Substitutions in an antibody Fv against a Staphylococcaceae DNA-binding protein

A surface rich in polar and charged side chains is awkward to bind, because water already satisfies it. A binder has to replace the hydrogen bonds it displaces and find nonpolar contact where it can. The site considered here, on a DNA-binding protein from Staphylococcaceae, poses this problem: it is mostly helical, with lysines, asparagines, threonines and acidic residues surrounding a few hydrophobic groups.

The target sequence is: MFYMIIQTVKKLIDSNIDATTIEKNTGVDASSIRRIRREERTVEKLSFEKGIALYNYQKQLEKENE

The starting Fv, with its heavy chain (HC) and light chain (LC) variable domains, is: VH: QVQLVQSGAEVKKPGSSVKVSCKASGYKFIFRNLEWVRQAPGQGLEWMGIIRPFVGTTDYNQRFKGRVTITADESTSTAYMELSSLRSEDTAVYYCARIEGPGRTFLDLWGQGTLVTVSS VL: DIVMTQTPLSLSVTPGQPASISCRSSQSLLLSNGITLLHWYLQKPGQSPQLLIYEASNRFSGVPDRFSGSGSGTDFTLKISRVEAEDVGVYYCMQSLQVPLTFGQGTKLEIK

Co-folded model of the target and the binder:
């Protein structure tokens, strides 16, 4: 369960969606996204609230494509 | 047809609160983010905040300093903007507007606007 | 906050003549993926704003091709190749790069 949430957030991190666009659509600060993309921070160290927002956003993007 | 329909005009006294509704139809409410923008008479546009129904978050323009609360009711496909501690400077037309999609940041659909007049 | 500055603030144009509106941002609106988060809206008299141009240069669906947007970085231009009576209203640029979202002051276009 927790592993699947982390993997879903990693899909978003690995996408080409700009960190500023992610912030606009989630409220999660772009600097956190950029640090994770630069490997200066890990997904596992995000607060639960931020992790869930990113997870939900990736799920929203997936539903848009269906 | 895709539309945002807002509640009617209101006249309020200073110090009171107003709650404006914005009902979405013709699309799935939860899958699009909504923003609120106001326009004082004869003036430009001022962003108030955003609600993200699917993600479950909100953000506000700090200029309003906690006087704004934006909520959503998925069961009625309706967003609400509440502005408290009203002042005469809050007299404006209040718009809700939709962000075009989850990968976008621009507004493609606007409500008709709601005039809120704050006077003694 | 990103400051958006429009010029001119008012424009009076003979029908059939071109019009040009400038917008300048206090910082670059260009994303690393090449997308520019600058948008143009028209508010016709008595109406809500309507989208004209998104991401600097893309015409929104149903917008006539006499409207075009250009620019990148901090300097942007909206052009109307031949102004028509229905183009009357106030034009706004908007940045969506960071919160709070900010608009230019508006440019009122009138027919001479």

Residues are numbered sequentially along each chain, not by an antibody convention. All structures and binding effects described here are computed, and experiments would be needed to confirm them.

In the starting model, the HC loops cover target Lys24 to Thr26 and the helix running from Ala53 to Glu64, while the LC meets target Asp18 and Thr20. Each mutant carries one substitution and is compared with the parent, meaning the best design up to that point.

HC R32H, in CDR-H1, ranks lower than the parent. The arginine forms a salt bridge with target Glu64, and histidine, being shorter and mostly neutral, is probably a poor stand-in. The mutant cannot be placed reliably on the target, so its own contacts are unknown.

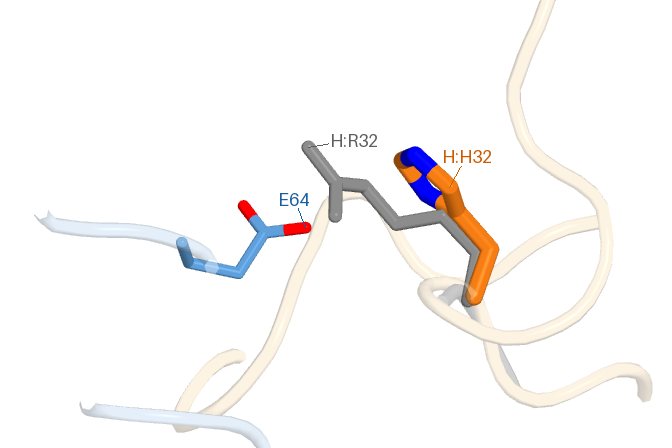
HC R32H beside target Glu64, with the old side chain in gray, the new one in orange and the target in blue. Here and below, any dashes link polar atoms that lie close in one sampled model; the text counts only contacts that most of the models share.

With HC R104Y, in CDR-H3, predicted binding is essentially unchanged. Both residues hydrogen-bond to target Asn25 through their backbone, which may be why such different side chains are interchangeable. Neighboring HC Thr105 loses its backbone hydrogen bond to target Lys24 at no evident net cost. The parent is kept.

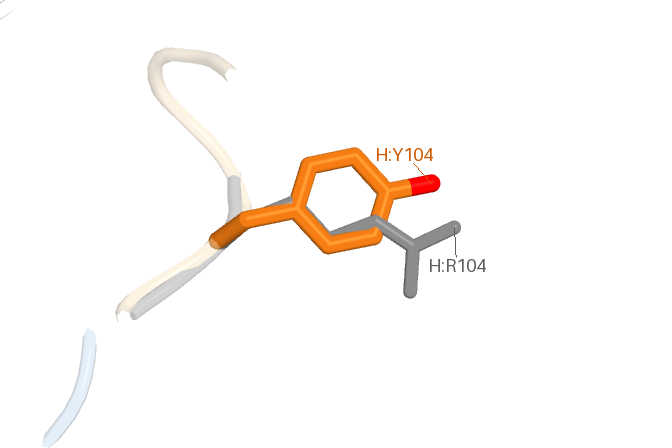
HC R104Y, with no target residue near enough to be drawn.

HC R104T comes out ahead in the prediction and becomes the parent. The backbone bond to target Asn25 is the same as before, so the contacts do not explain the gain. One possibility is that threonine, which branches at its beta carbon as arginine and tyrosine do not, steadies the loop in a suitable shape.

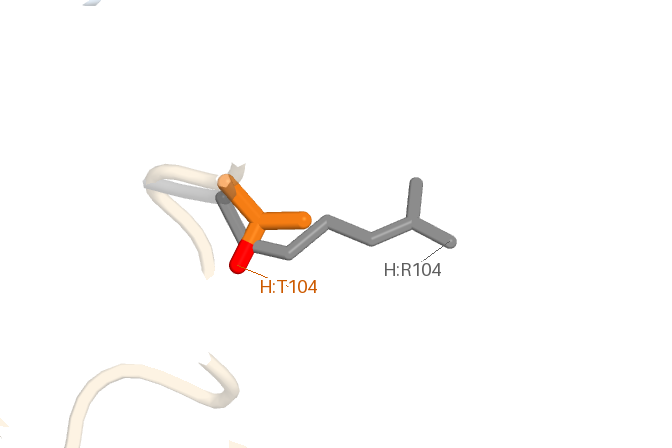
HC R104T, with no target residue within drawing range.

HC V55S, in CDR-H2, ranks far lower. Valine rests against target Thr26, Ala53 and Tyr57 while its backbone bonds to Asn56, so it spans both segments of the HC's site. The serine mutant yields no dependable binding geometry. A small hydroxyl side chain probably cannot cover this relatively nonpolar patch.

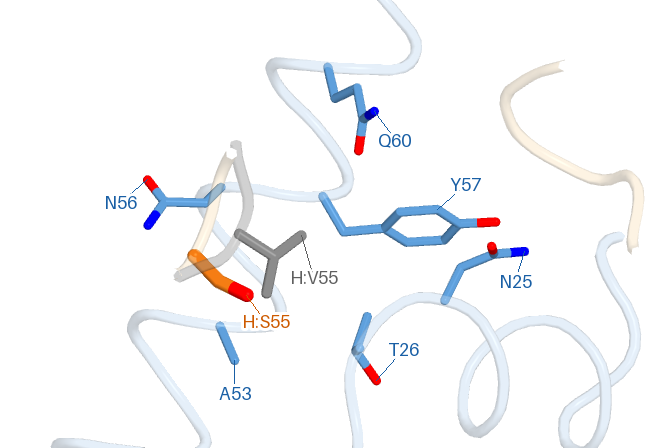
HC V55S laid onto the parent's pose, among target Thr26, Ala53, Asn56 and Tyr57.

The modelled interface deteriorates with HC T105V, in CDR-H3. Valine has nearly the shape of threonine and keeps the packing against target Thr21 and Lys24, but the backbone hydrogen bond to Lys24 disappears. The threonine hydroxyl may support the local geometry or suit the polar surroundings. Since HC R104Y loses the same bond without penalty, that loss may not be the whole explanation.

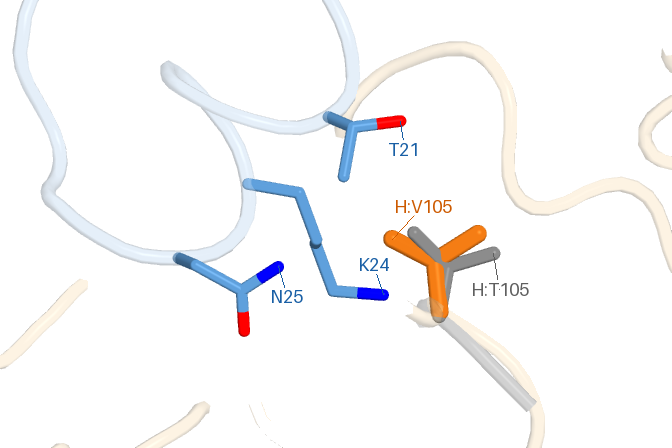
HC T105V with target Thr21, Lys24 and Asn25.

LC S32Y, in CDR-L1, comes out behind in the prediction. Serine hydrogen-bonds to target Asp18, whereas tyrosine only grazes it. Tyrosine also has a hydroxyl, but the ring presumably carries it too far out to make the bond and offers little in exchange.

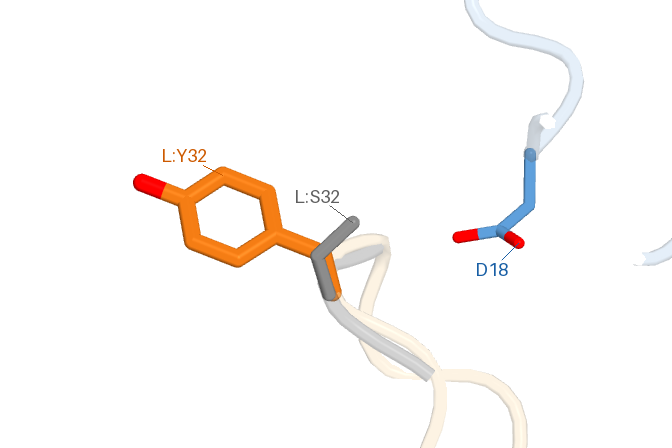
LC S32Y next to target Asp18.

For HC F54S, in CDR-H2, predicted binding is much weaker. The phenylalanine lies across target Asn56, Lys59, Gln60 and Lys63, whose side chains have polar tips but carbon-rich stems that a ring can cover. Serine offers almost no such surface, a likely reason that the model finds no trustworthy placement for this mutant.

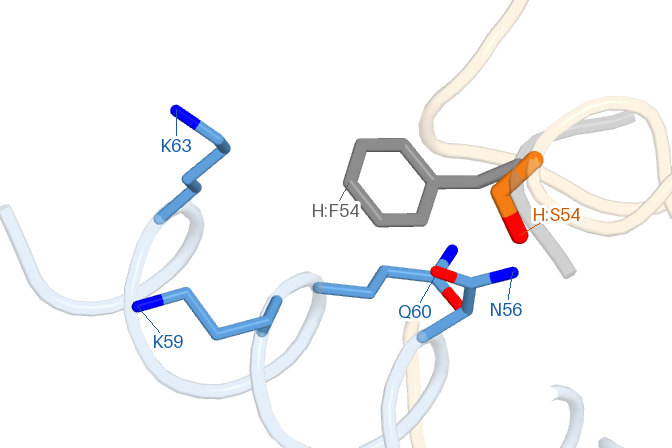
HC F54S superimposed on the parent's pose, with target Asn56, Lys59, Gln60 and Lys63.

HC G103A, in CDR-H3, ranks higher and is carried forward. Glycine makes only glancing contact with target Thr21, Tyr57 and Leu61. Alanine brushes these and Asn25 as well, while HC Thr105 loses its packing against target Thr21. Such small shifts do not settle the cause, but the added methyl may fill a little space or restrict a flexible loop.

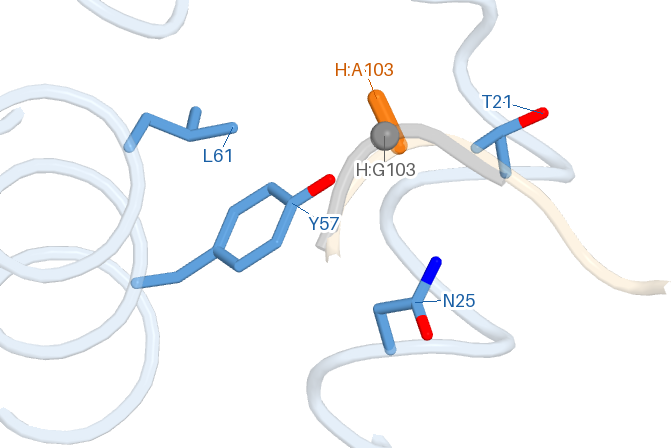
HC G103A among target Thr21, Asn25, Tyr57 and Leu61.

HC F54L falls far behind in the prediction. Of the target residues under the phenylalanine, leucine retains only Gln60, and adjacent HC Val55 loses its backbone bond to target Asn56. Hydrophobicity alone therefore seems insufficient here. The reach and flat face of the ring probably matter too.

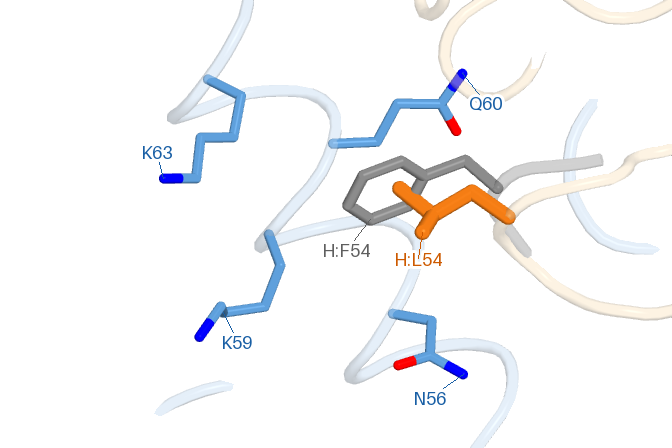
HC F54L facing target Asn56, Lys59, Gln60 and Lys63.

HC F54N ranks much lower. An amide could in principle bond to target Asn56 or Gln60, but no reliable arrangement of the complex emerges. Serine, leucine and asparagine together suggest that this stretch of helix needs broad coverage, which none of the smaller side chains supplies.

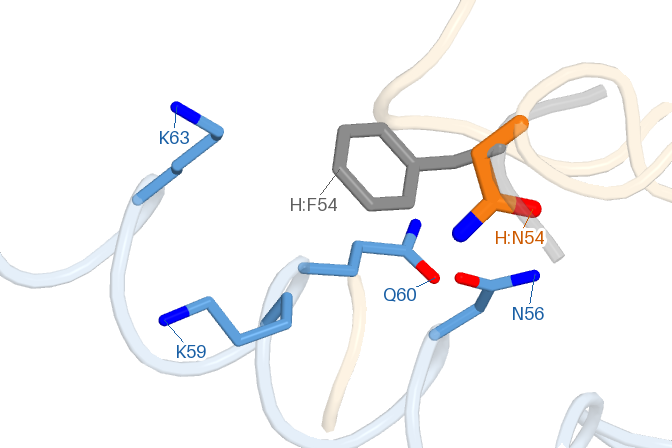
HC F54N overlaid on the parent's pose, beside target Asn56, Lys59, Gln60 and Lys63.

With LC L31Y, in CDR-L1, the modelled interface deteriorates sharply. Leucine sits against target Asp18 and Thr20, and tyrosine keeps only Asp18. Farther away, HC Ile50 loses contact with target Lys24, while HC Thr105 regains target Thr21. Changes on the other chain suggest that the bulkier ring shifts how the whole Fv sits.

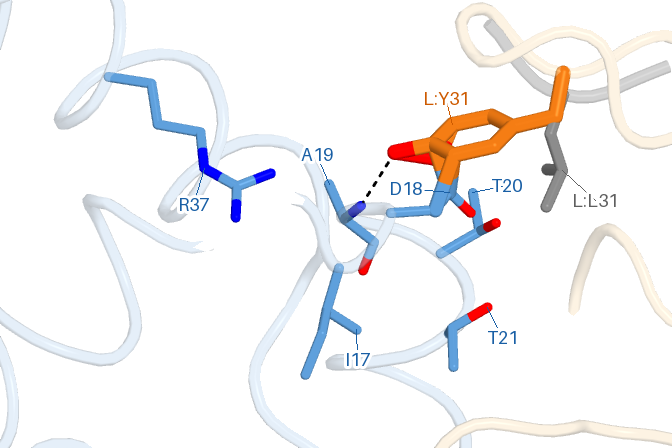
LC L31Y with target Ile17 through Thr21 and Arg37.

HC T104N gives weaker predicted binding. The backbone bond to target Asn25 persists, but HC Ile50 no longer rests on target Lys24. Asparagine is small and polar like threonine, yet lacks the beta branch. This fits the idea that the position acts indirectly through loop shape, and threonine stays.

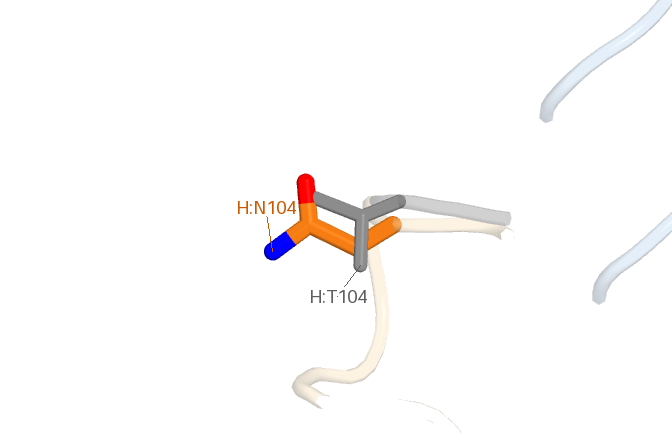
HC T104N, with no target residue close enough to appear.

LC S32R ranks higher and becomes the parent. The serine's hydrogen bond to target Asp18 gives way to marginal contact, as it does with tyrosine, so direct contacts do not account for the result. Longer-range attraction between arginine and the aspartate is a plausible compensation that neutral tyrosine cannot offer.

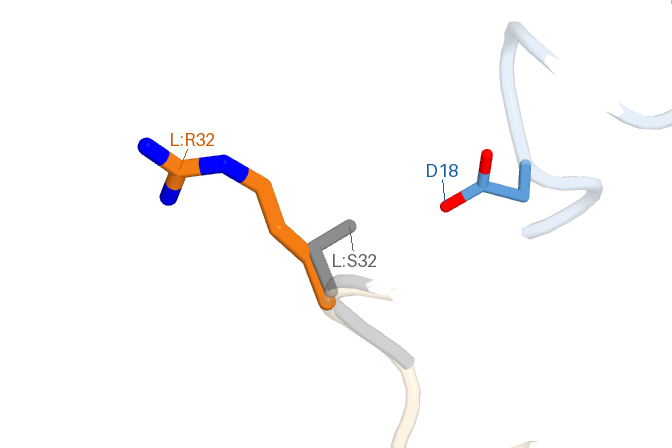
LC S32R beside target Asp18.

Predicted binding is stronger with HC F31L, in CDR-H1, and the substitution is kept. Leucine preserves both the backbone hydrogen bond to target Gln60 and the packing against Lys63, so a ring appears unnecessary here. Elsewhere, LC Arg32 now lies near target Arg34 and Arg38, a meeting of like charges that would ordinarily be unfavorable. The contacts leave the improvement unexplained.

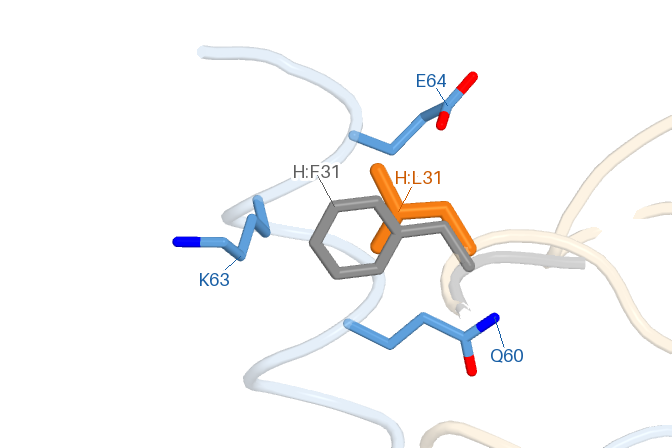
HC F31L with target Gln60, Lys63 and Glu64.

LC L97D, in CDR-L3, ranks about level with the parent, which is retained. Leucine lies against target Thr20, whereas aspartate scarcely reaches it. Meanwhile, LC Arg32 is no longer close to target Arg34 and Arg38. Lost packing and eased repulsion may cancel, or the leucine contact may simply contribute little.

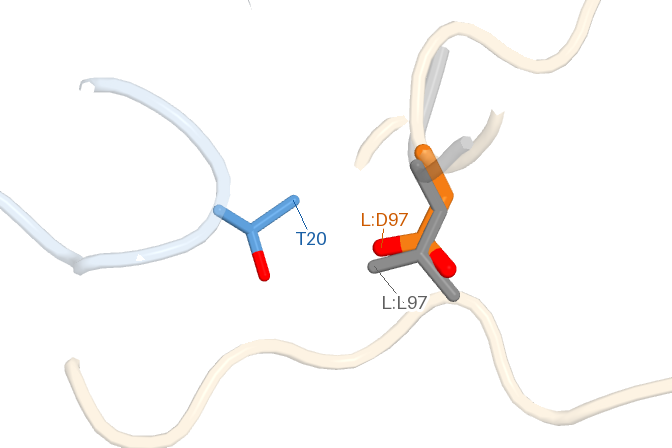
LC L97D next to target Thr20.

HC V55Q comes out far behind in the prediction. Glutamine still touches target Thr26 and bonds to the backbone of Ala53, but it gives up the packing on Ala53 and Tyr57 and the backbone bond to Asn56. HC Thr57 also loses its bond to the backbone of target Thr26, although LC Asn33 gains one to the backbone of target Asn16. As with serine, a polar group seems a poor replacement for valine's compact nonpolar fit, even when new hydrogen bonds form.

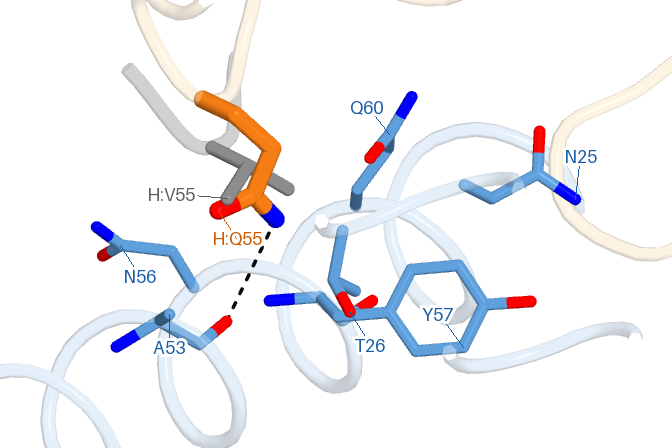
HC V55Q among target Thr26, Ala53, Asn56 and Tyr57.

The best design of the series combines HC F31L, G103A and R104T with LC S32R, and it ranks far higher than the start. Its interface is modelled with confidence, and in that model LC Arg32 makes a backbone hydrogen bond to target Asp18 while remaining near target Arg34 and Arg38.

Its sequence is: VH: QVQLVQSGAEVKKPGSSVKVSCKASGYKFILRNLEWVRQAPGQGLEWMGIIRPFVGTTDYNQRFKGRVTITADESTSTAYMELSSLRSEDTAVYYCARIEGPATTFLDLWGQGTLVTVSS VL: DIVMTQTPLSLSVTPGQPASISCRSSQSLLLRNGITLLHWYLQKPGQSPQLLIYEASNRFSGVPDRFSGSGSGTDFTLKISRVEAEDVGVYYCMQSLQVPLTFGQGTKLEIK

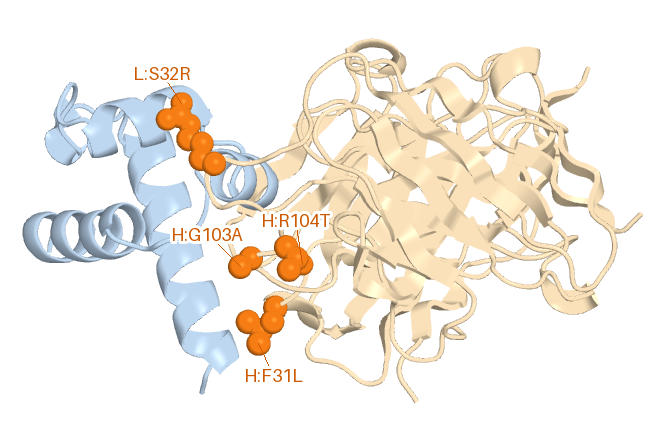
The whole final complex, with the target in pale blue, the binder in pale orange and the side chains that differ from the start as orange spheres.

Against this polar target, the predictions favor well-fitted nonpolar side chains at the most sensitive positions. These are an aromatic ring at HC 54 across target Asn56, Lys59, Gln60 and Lys63, a compact valine at HC 55 against target Thr26, Ala53 and Tyr57, and a leucine at LC 31 over target Asp18 and Thr20. Around them, the models favor keeping HC Arg32 paired with target Glu64 and HC Thr105 beside target Lys24. The network that HC Asn33, Glu35, Arg52 and Pro102 form around target Lys24 and Asn25 is present in both the starting and final designs, though no mutant tests it.

For less certain reasons, the predictions also prefer leucine at HC 31, alanine at HC 103, threonine at HC 104 and arginine at LC 32, while LC 97 accepts either leucine or aspartate. They weigh most heavily against replacing the HC 54 ring with something smaller, making HC 55 polar, or putting a bulky tyrosine at LC 31.